Side-chain swaps in a minibinder against L-2-amino-thiazoline-4-carboxylic acid hydrolase

The site on this hydrolase, from the TACK group of archaea, posed a problem of mixed chemistry: nonpolar methionine, leucine, phenylalanine and tryptophan side chains lay among charged residues, small hydroxyl groups and exposed backbone. A binder covering such a surface has to bury the greasy parts while leaving the polar groups with partners or with water. No binding was measured, and all structures and outcomes described here were computed by a predictive model.

Target sequence: MGWRVLYKRGNVYNGGCRGVIGVCLEISLPRDWYVNPQVLGEFYERFKDRPHEEIQRFSFNQGLALGRRVVRELGVRGEGGEALAAVLREVLRGEPTAKILLVERDKVLLRNSGFCPLMTAALSLGLPWTWLCKVLGWPFFHGIASAVNPRFDLKMVKRRAKGDPYCDHLFELGEGRLILP

Starting 64-residue binder: SAEEDFELAFEYITKLARARGSPRFREAAEKLRRLIEEFEKKYGENNISLRRVRQLLEQVLRRR

Folding the sequences together gives this model.
Amino acid sequence: MGWRVLYKRGNVYNGGCRGVIGVCLEISLPRDWYVNPQVLGEFYERFKDRPHEEIQRFSFNQGLALGRRVVRELGVRGEGGEALAAVLREVLRGEPTAKILLVERDKVLLRNSGFCPLMTAALSLGLPWTWLCKVLGWPFFHGIASAVNPRFDLKMVKRRAKGDPYCDHLFELGEGRLILP
Amino acid sequence: SAEEDFELAFEYITKLARARGSPRFREAAEKLRRLIEEFEKKYGENNISLRRVRQLLEQVLRRR
């Protein structure tokens, strides 16, 4: 009984599948579930009518798991902006167009001006870009930040999906909220 | 810088994809293709950012 069975079966031992979504995505690593536009297209067709909160919870939990893995594997210390920046740098390693613009004790600003698998799926398949960001992208990064400190808020202060030239993720210590636009 | 050039290419492909159906779509796509080729000469054809932009351009063109 291997861990692949847990990722393939619906509401059995998969946290995102315990009655919230009802169908497991075939994901063995975080980037596998969103790097293929066709996988994201199938996800959209299956889940577009689900309550946004259910999908957001799934994505938040994926980001939380990734963030916790990075914290553990790198031995990241602290719960402030320096710790979050260290985690984000590892998550985004090899992405030259994703930059951390500001690191303070209680605040991190991350700008993505380039590759985004959700953008790629939206533009290549005509999927709703804001929906993908809202239910998958933002909760995922909020989950990563929550692995460092559950009090990190996430607010998108610039969004390419609405016409801005880049995406600016503002992480600030507060009450641990994903602040929707 | 290299990063600024990659960011420009991503900005252009995003604008191009959103202008689908424009009478100048084809011309804009060719201008972007030439820009990508210029950057590939400067930074190498195996650069990950440039490969991603070229791939996205091809996918956008297939949708017409």

Each variant was compared with the parent sequence, meaning the best design at that point, and a swap was carried forward only where stated.

1. The swap p.Leu56Thr altered a leucine in binder helix 3 that rested against target Thr120, Leu123 and Ser124. This variant was predicted to bind far less well than the parent sequence. It could not be placed on the target with confidence, perhaps because the shorter, more polar threonine could not cover this helical patch.

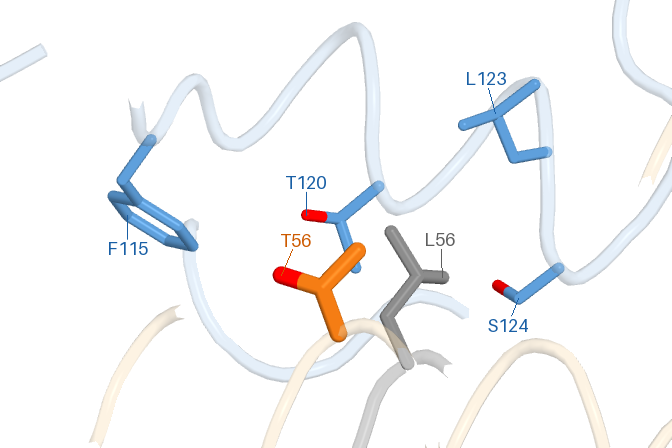
The p.Leu56Thr swap near target Thr120, Leu123 and Ser124, with the old side chain gray, the new one orange and target residues blue. Dashes in these pictures mark polar contacts in a single prediction; the text follows the consensus of the predictions, so the two can differ.

2. In binder helix 1, p.Glu3Tyr replaced a glutamate that touched target Pro96 and formed a salt bridge with Lys99. Predicted binding after the swap was reduced. Tyrosine lay against target Pro96, Thr97 and Lys99 but could form no salt bridge, while binder Glu7 lost its own bridge and its Thr97 contact. Aromatic packing apparently did not replace a negative charge beside the lysine.

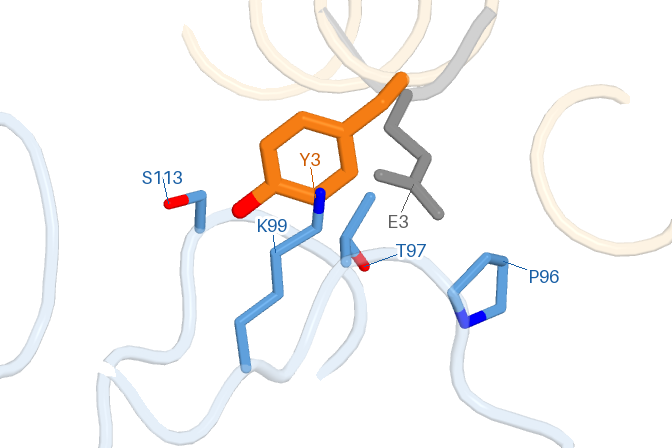
The p.Glu3Tyr swap with target Pro96, Thr97 and Lys99.

3. The swap p.Arg18Asp reversed the charge of a helix 1 residue that leaned on target Trp129 and hydrogen-bonded to the backbone of Arg160 and Ala161. Modelling placed the variant far below the parent sequence. Aspartate kept no stable contact, probably because it is short and cannot donate hydrogen bonds to backbone carbonyls. New contacts from binder Arg20 and Val60 to target Leu123 did not compensate.

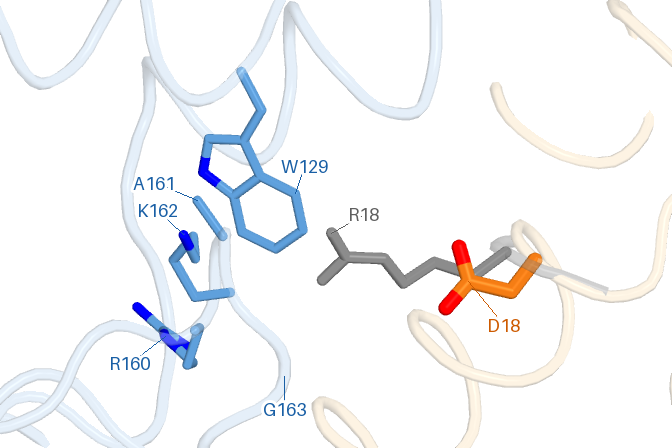
The p.Arg18Asp swap with target Trp129, Arg160 and Ala161.

4. Near the binder's C-terminus, p.Arg63Lys changed a loop residue that touched target Ser124 and Leu125. Predicted affinity showed a steep decline from the parent sequence. Lysine kept both contacts and the positive charge, while binder Arg20 and Val60 reached target Leu123 and binder Ile48 reached target Pro96. These contacts did not explain the loss.

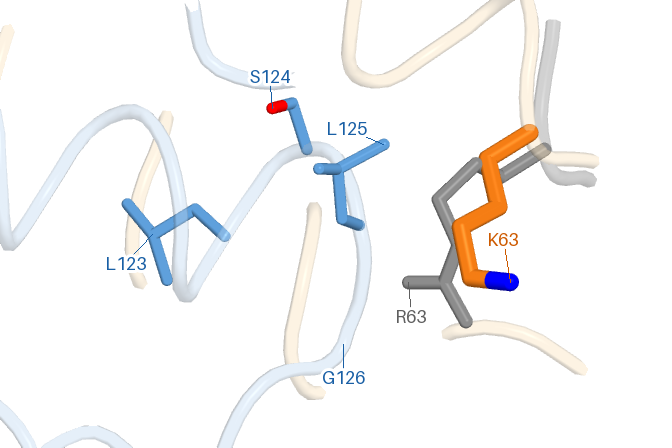
The p.Arg63Lys swap with target Ser124 and Leu125.

5. In helix 3, p.Arg52Met replaced an arginine that formed a salt bridge with target Glu95 and lay against Phe115. The resulting binder was predicted to underperform the parent sequence by a wide margin. No reliable binding arrangement emerged. Methionine is long and flexible but neutral, suggesting that the charge pair mattered.

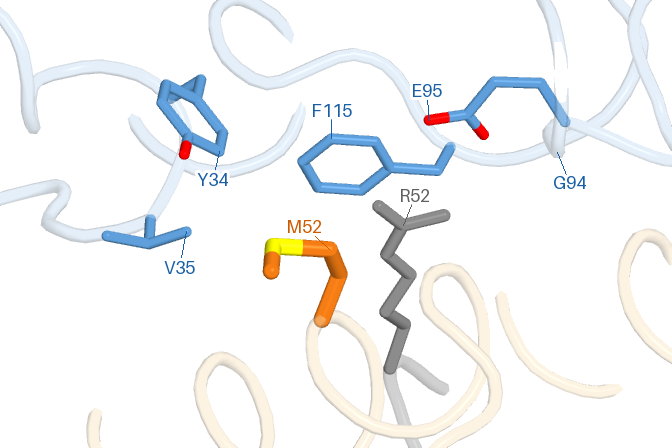
The p.Arg52Met swap with target Glu95 and Phe115.

6. The swap p.Arg63Ala reduced the loop side chain beside target Ser124 and Leu125 to a methyl group. Computed binding afterwards was greatly weakened. Alanine touched only Ser124, binder Leu56 lost target Leu123, and binder Gln59 lost target Ser124, although binder Arg20 gained a hydrogen bond to the Leu123 backbone. This end of the interface may have depended on arginine specifically, since lysine had also fared poorly.

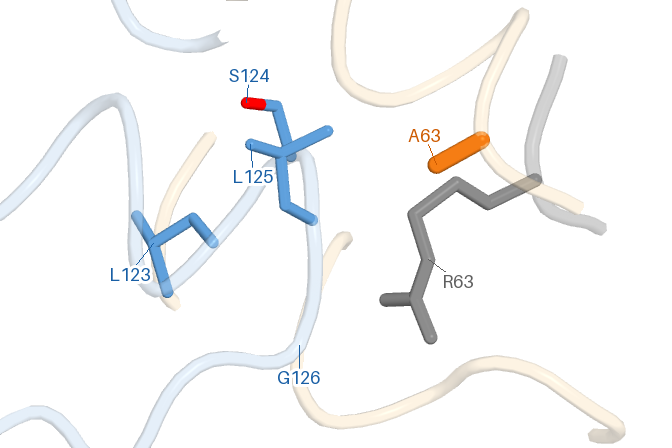
The p.Arg63Ala swap with target Leu123, Ser124 and Leu125.

7. In helix 3, p.Ser49Thr added a methyl group to a serine that only grazed target Pro96. The prediction put this variant about level with the parent sequence. Threonine likewise hardly reached the proline, presumably because branching added bulk without length. Binder Val60 gained a contact with target Leu123, to no evident benefit.

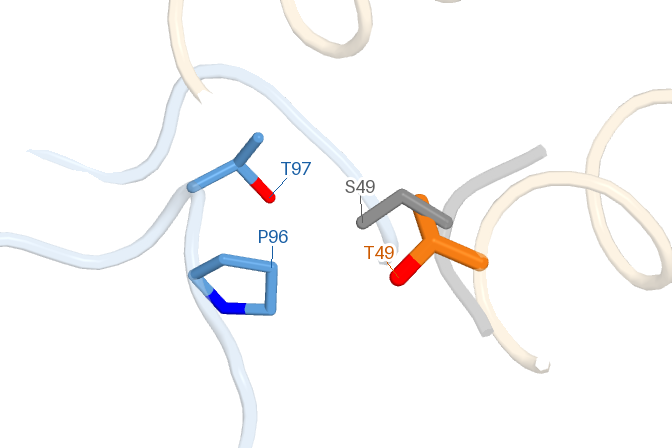
The p.Ser49Thr swap with target Pro96 and Thr97.

8. The swap p.Phe6Asn removed a helix 1 ring in marginal contact with target Pro96 and Thr97. Expected affinity fell sharply from that of the parent sequence. Asparagine brushed only Thr97, and binder Val60 met target Leu123. Such small changes did not account for the drop, though the ring may have shielded the interface edge or supported the binder's fold.

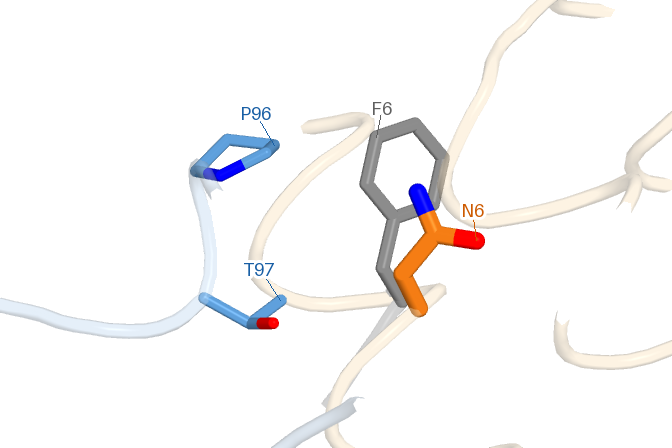
The p.Phe6Asn swap with target Pro96 and Thr97.

9. With p.Leu56Ser, a small hydroxyl side chain replaced the helix 3 leucine covering target Thr120, Leu123 and Ser124. This binder was predicted to engage the target far more weakly than the parent sequence did. As with threonine, its placement was uncertain, supporting the inference that the position needed nonpolar bulk.

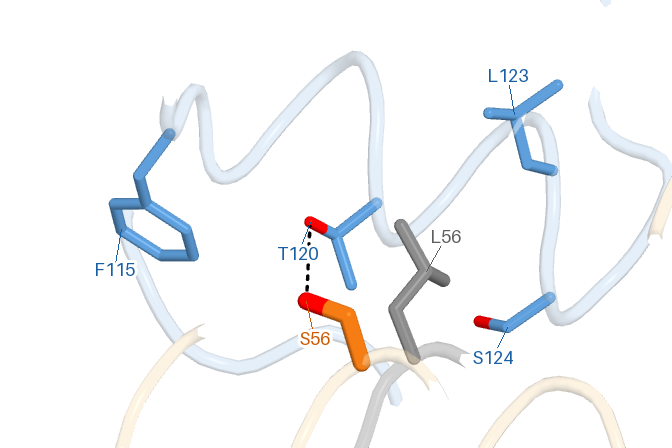
The p.Leu56Ser swap with target Thr120, Leu123 and Ser124.

10. The swap p.Arg52Val exchanged the helix 3 partner of target Glu95 and Phe115 for a short, branched residue. Modelled binding after the change was much reduced. The complex could not be predicted with confidence. Valine and methionine differ in shape but both lack charge, making the lost salt bridge a likely common cause.

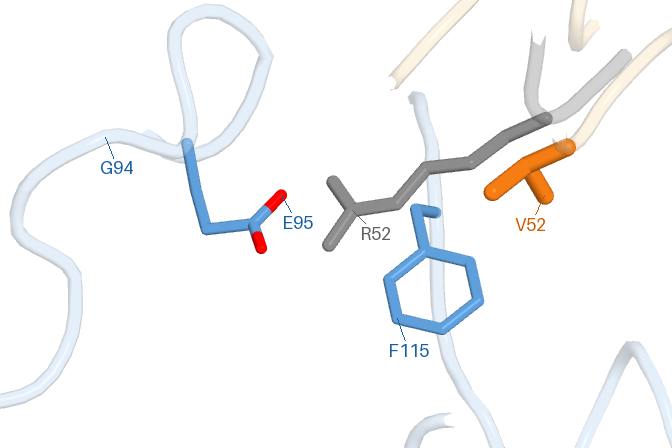
The p.Arg52Val swap with target Gly94, Glu95 and Phe115.

11. In p.Ser49Gln, a longer polar side chain replaced the helix 3 serine that scarcely met target Pro96. Modelling ranked the variant above the parent sequence. Glutamine settled against the proline, probably because its methylene groups spanned a gap that serine and threonine could not. This variant became the parent sequence.

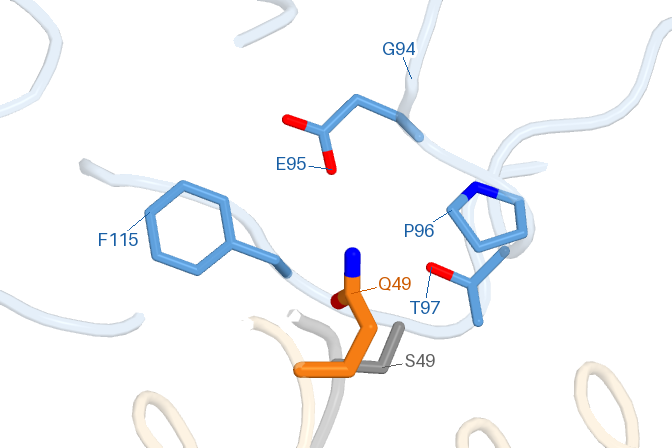
The p.Ser49Gln swap with target Glu95, Pro96 and Thr97.

12. The swap p.Phe10His changed a helix 1 ring seated on target Gly114, Phe115 and Met119. Predicted affinity declined from that of the new parent sequence. Histidine kept the first two contacts and hydrogen-bonded to the Phe115 backbone, but lost Met119. Binder Arg18 also parted from target Trp129, while binder Val60 gained target Leu123. The hydrogen bond seemed worth less than the lost nonpolar packing.

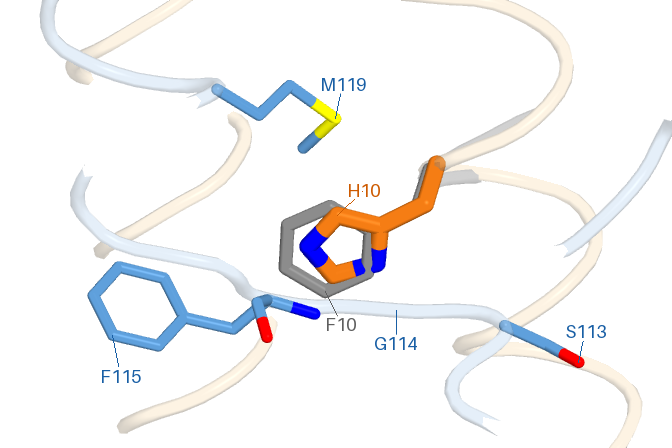
The p.Phe10His swap with target Gly114, Phe115 and Met119.

13. In helix 1, p.Glu7Tyr replaced a glutamate that contacted target Thr97 and Ser113 and formed a salt bridge with Lys99. The variant was predicted to fall far short of the parent sequence in binding. Tyrosine touched target Ser113 and Pro165; binder Phe6 gained target Thr97, and binder Arg63 lost target Ser124. Loss of the charge pair, possibly compounded by the ring's bulk, was the likely cause.

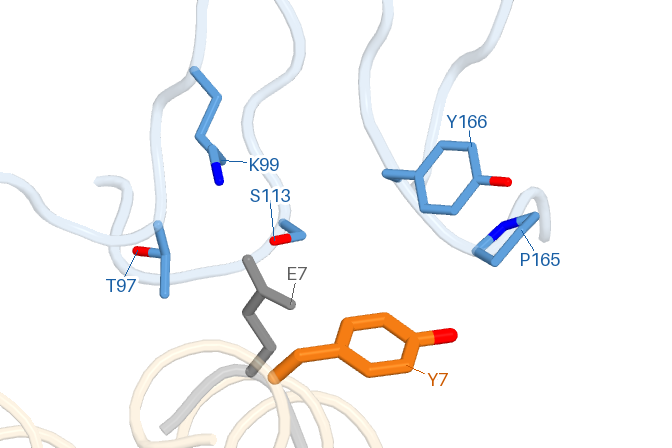
The p.Glu7Tyr swap with target Lys99, Ser113 and Pro165.

14. The swap p.Phe10Asn put a small amide in place of the ring on target Gly114, Phe115 and Met119. Computed binding after this swap was weaker. Asparagine retained only Gly114, and binder Arg18 again lost target Trp129 as binder Val60 gained target Leu123. Together with histidine, this suggested a preference for a large hydrophobic group able to reach the methionine.

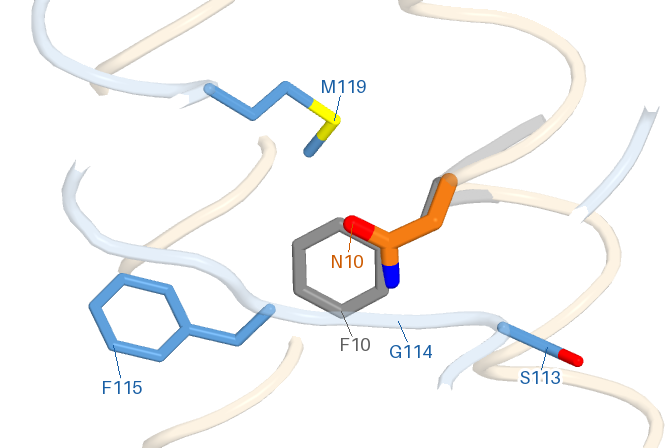
The p.Phe10Asn swap with target Gly114, Phe115 and Met119.

15. With p.Glu7Ser, the acidic residue adjoining target Thr97, Lys99 and Ser113 became short and neutral. The prediction placed the variant below the parent sequence. Serine hydrogen-bonded to Ser113 but lost the other two partners. Farther away, binder Leu56 and Arg63 lost target Ser124, while binder Val60 and Arg63 gained target Leu123 and Gly126, respectively. A neutral hydrogen bond apparently could not stand in for the salt bridge.

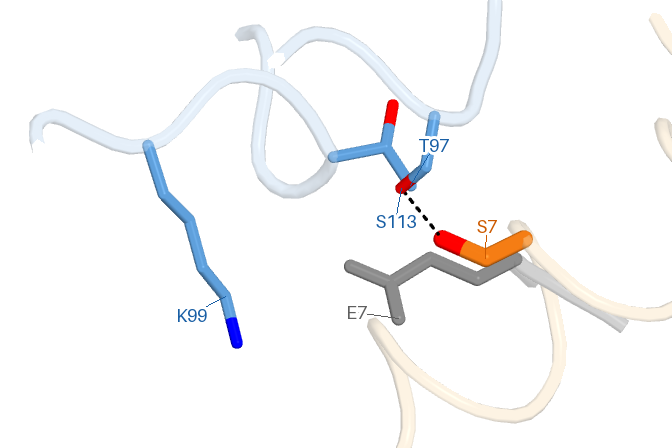
The p.Glu7Ser swap with target Thr97, Lys99 and Ser113.

16. The swap p.Glu3Phe replaced a glutamate that, in this parent sequence, touched target Pro96 and Lys99 without a salt bridge. Expected affinity showed a large decline. Phenylalanine contacted only Pro96. As with tyrosine, removing negative charge near the lysine may have been costly, even without a direct bridge to break.

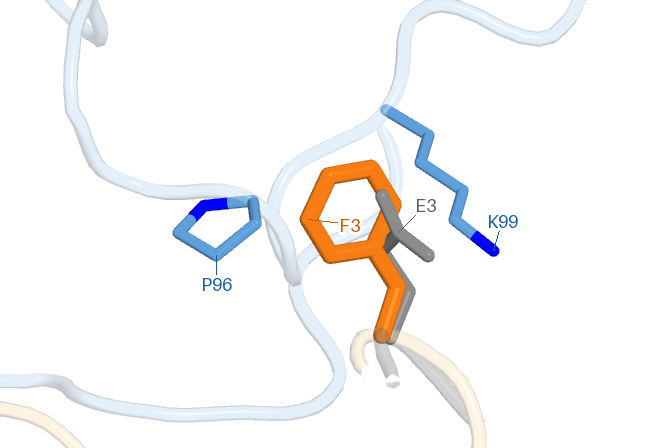
The p.Glu3Phe swap with target Pro96 and Lys99.

17. In helix 1, p.Thr14Ile replaced a threonine resting on target Trp129. The binder carrying it was predicted to outperform the parent sequence. Isoleucine kept the tryptophan contact and added target Met119, probably extending the hydrophobic patch covered by binder Phe10. The swap was carried forward.

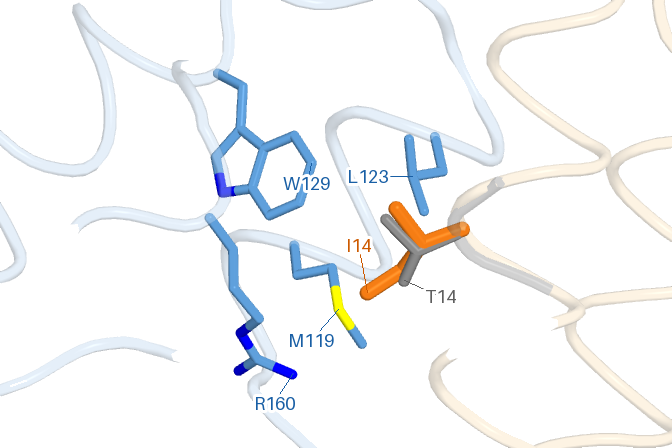
The p.Thr14Ile swap with target Met119 and Trp129.

The best design overall was p.Thr14Ile/p.Ser49Gln, which had a confidently modelled interface and was predicted to bind far better than the starting binder.

Final sequence: SAEEDFELAFEYIIKLARARGSPRFREAAEKLRRLIEEFEKKYGENNIQLRRVRQLLEQVLRRR

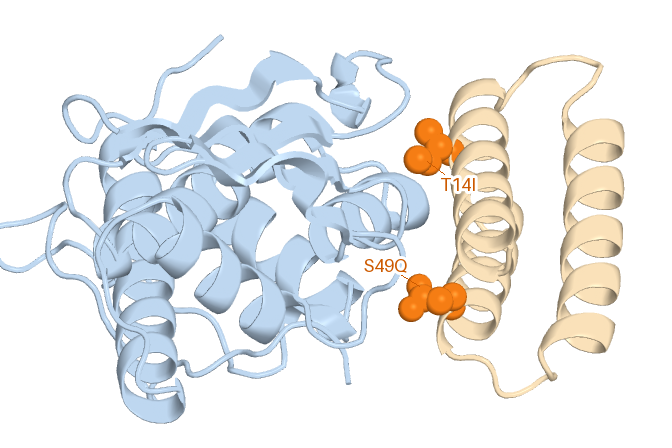
The final complex, with the target pale blue, the binder pale orange and the side chains changed by p.Thr14Ile/p.Ser49Gln as orange spheres.

For this target, the predictions favored a nonpolar center: binder Phe10 on target Phe115 and Met119, binder Ile14 on target Met119 and Trp129, and binder Leu56 on the target helix around Leu123. Beside target Pro96, they favored phenylalanine at binder position 6 and a side chain with glutamine's reach at position 49.

Around that center, they favored glutamates at binder positions 3 and 7 facing target Lys99, together with three arginines. Binder Arg52 paired with target Glu95, binder Arg18 bonded to the backbone of target Arg160 and Ala161, and binder Arg63, in the final model, bonded to the backbone of target Leu123. The changes to avoid, on these predictions, were polar residues at binder positions 6, 10 and 56, loss of any of these charges even in return for new contacts, and lysine as a substitute for Arg63.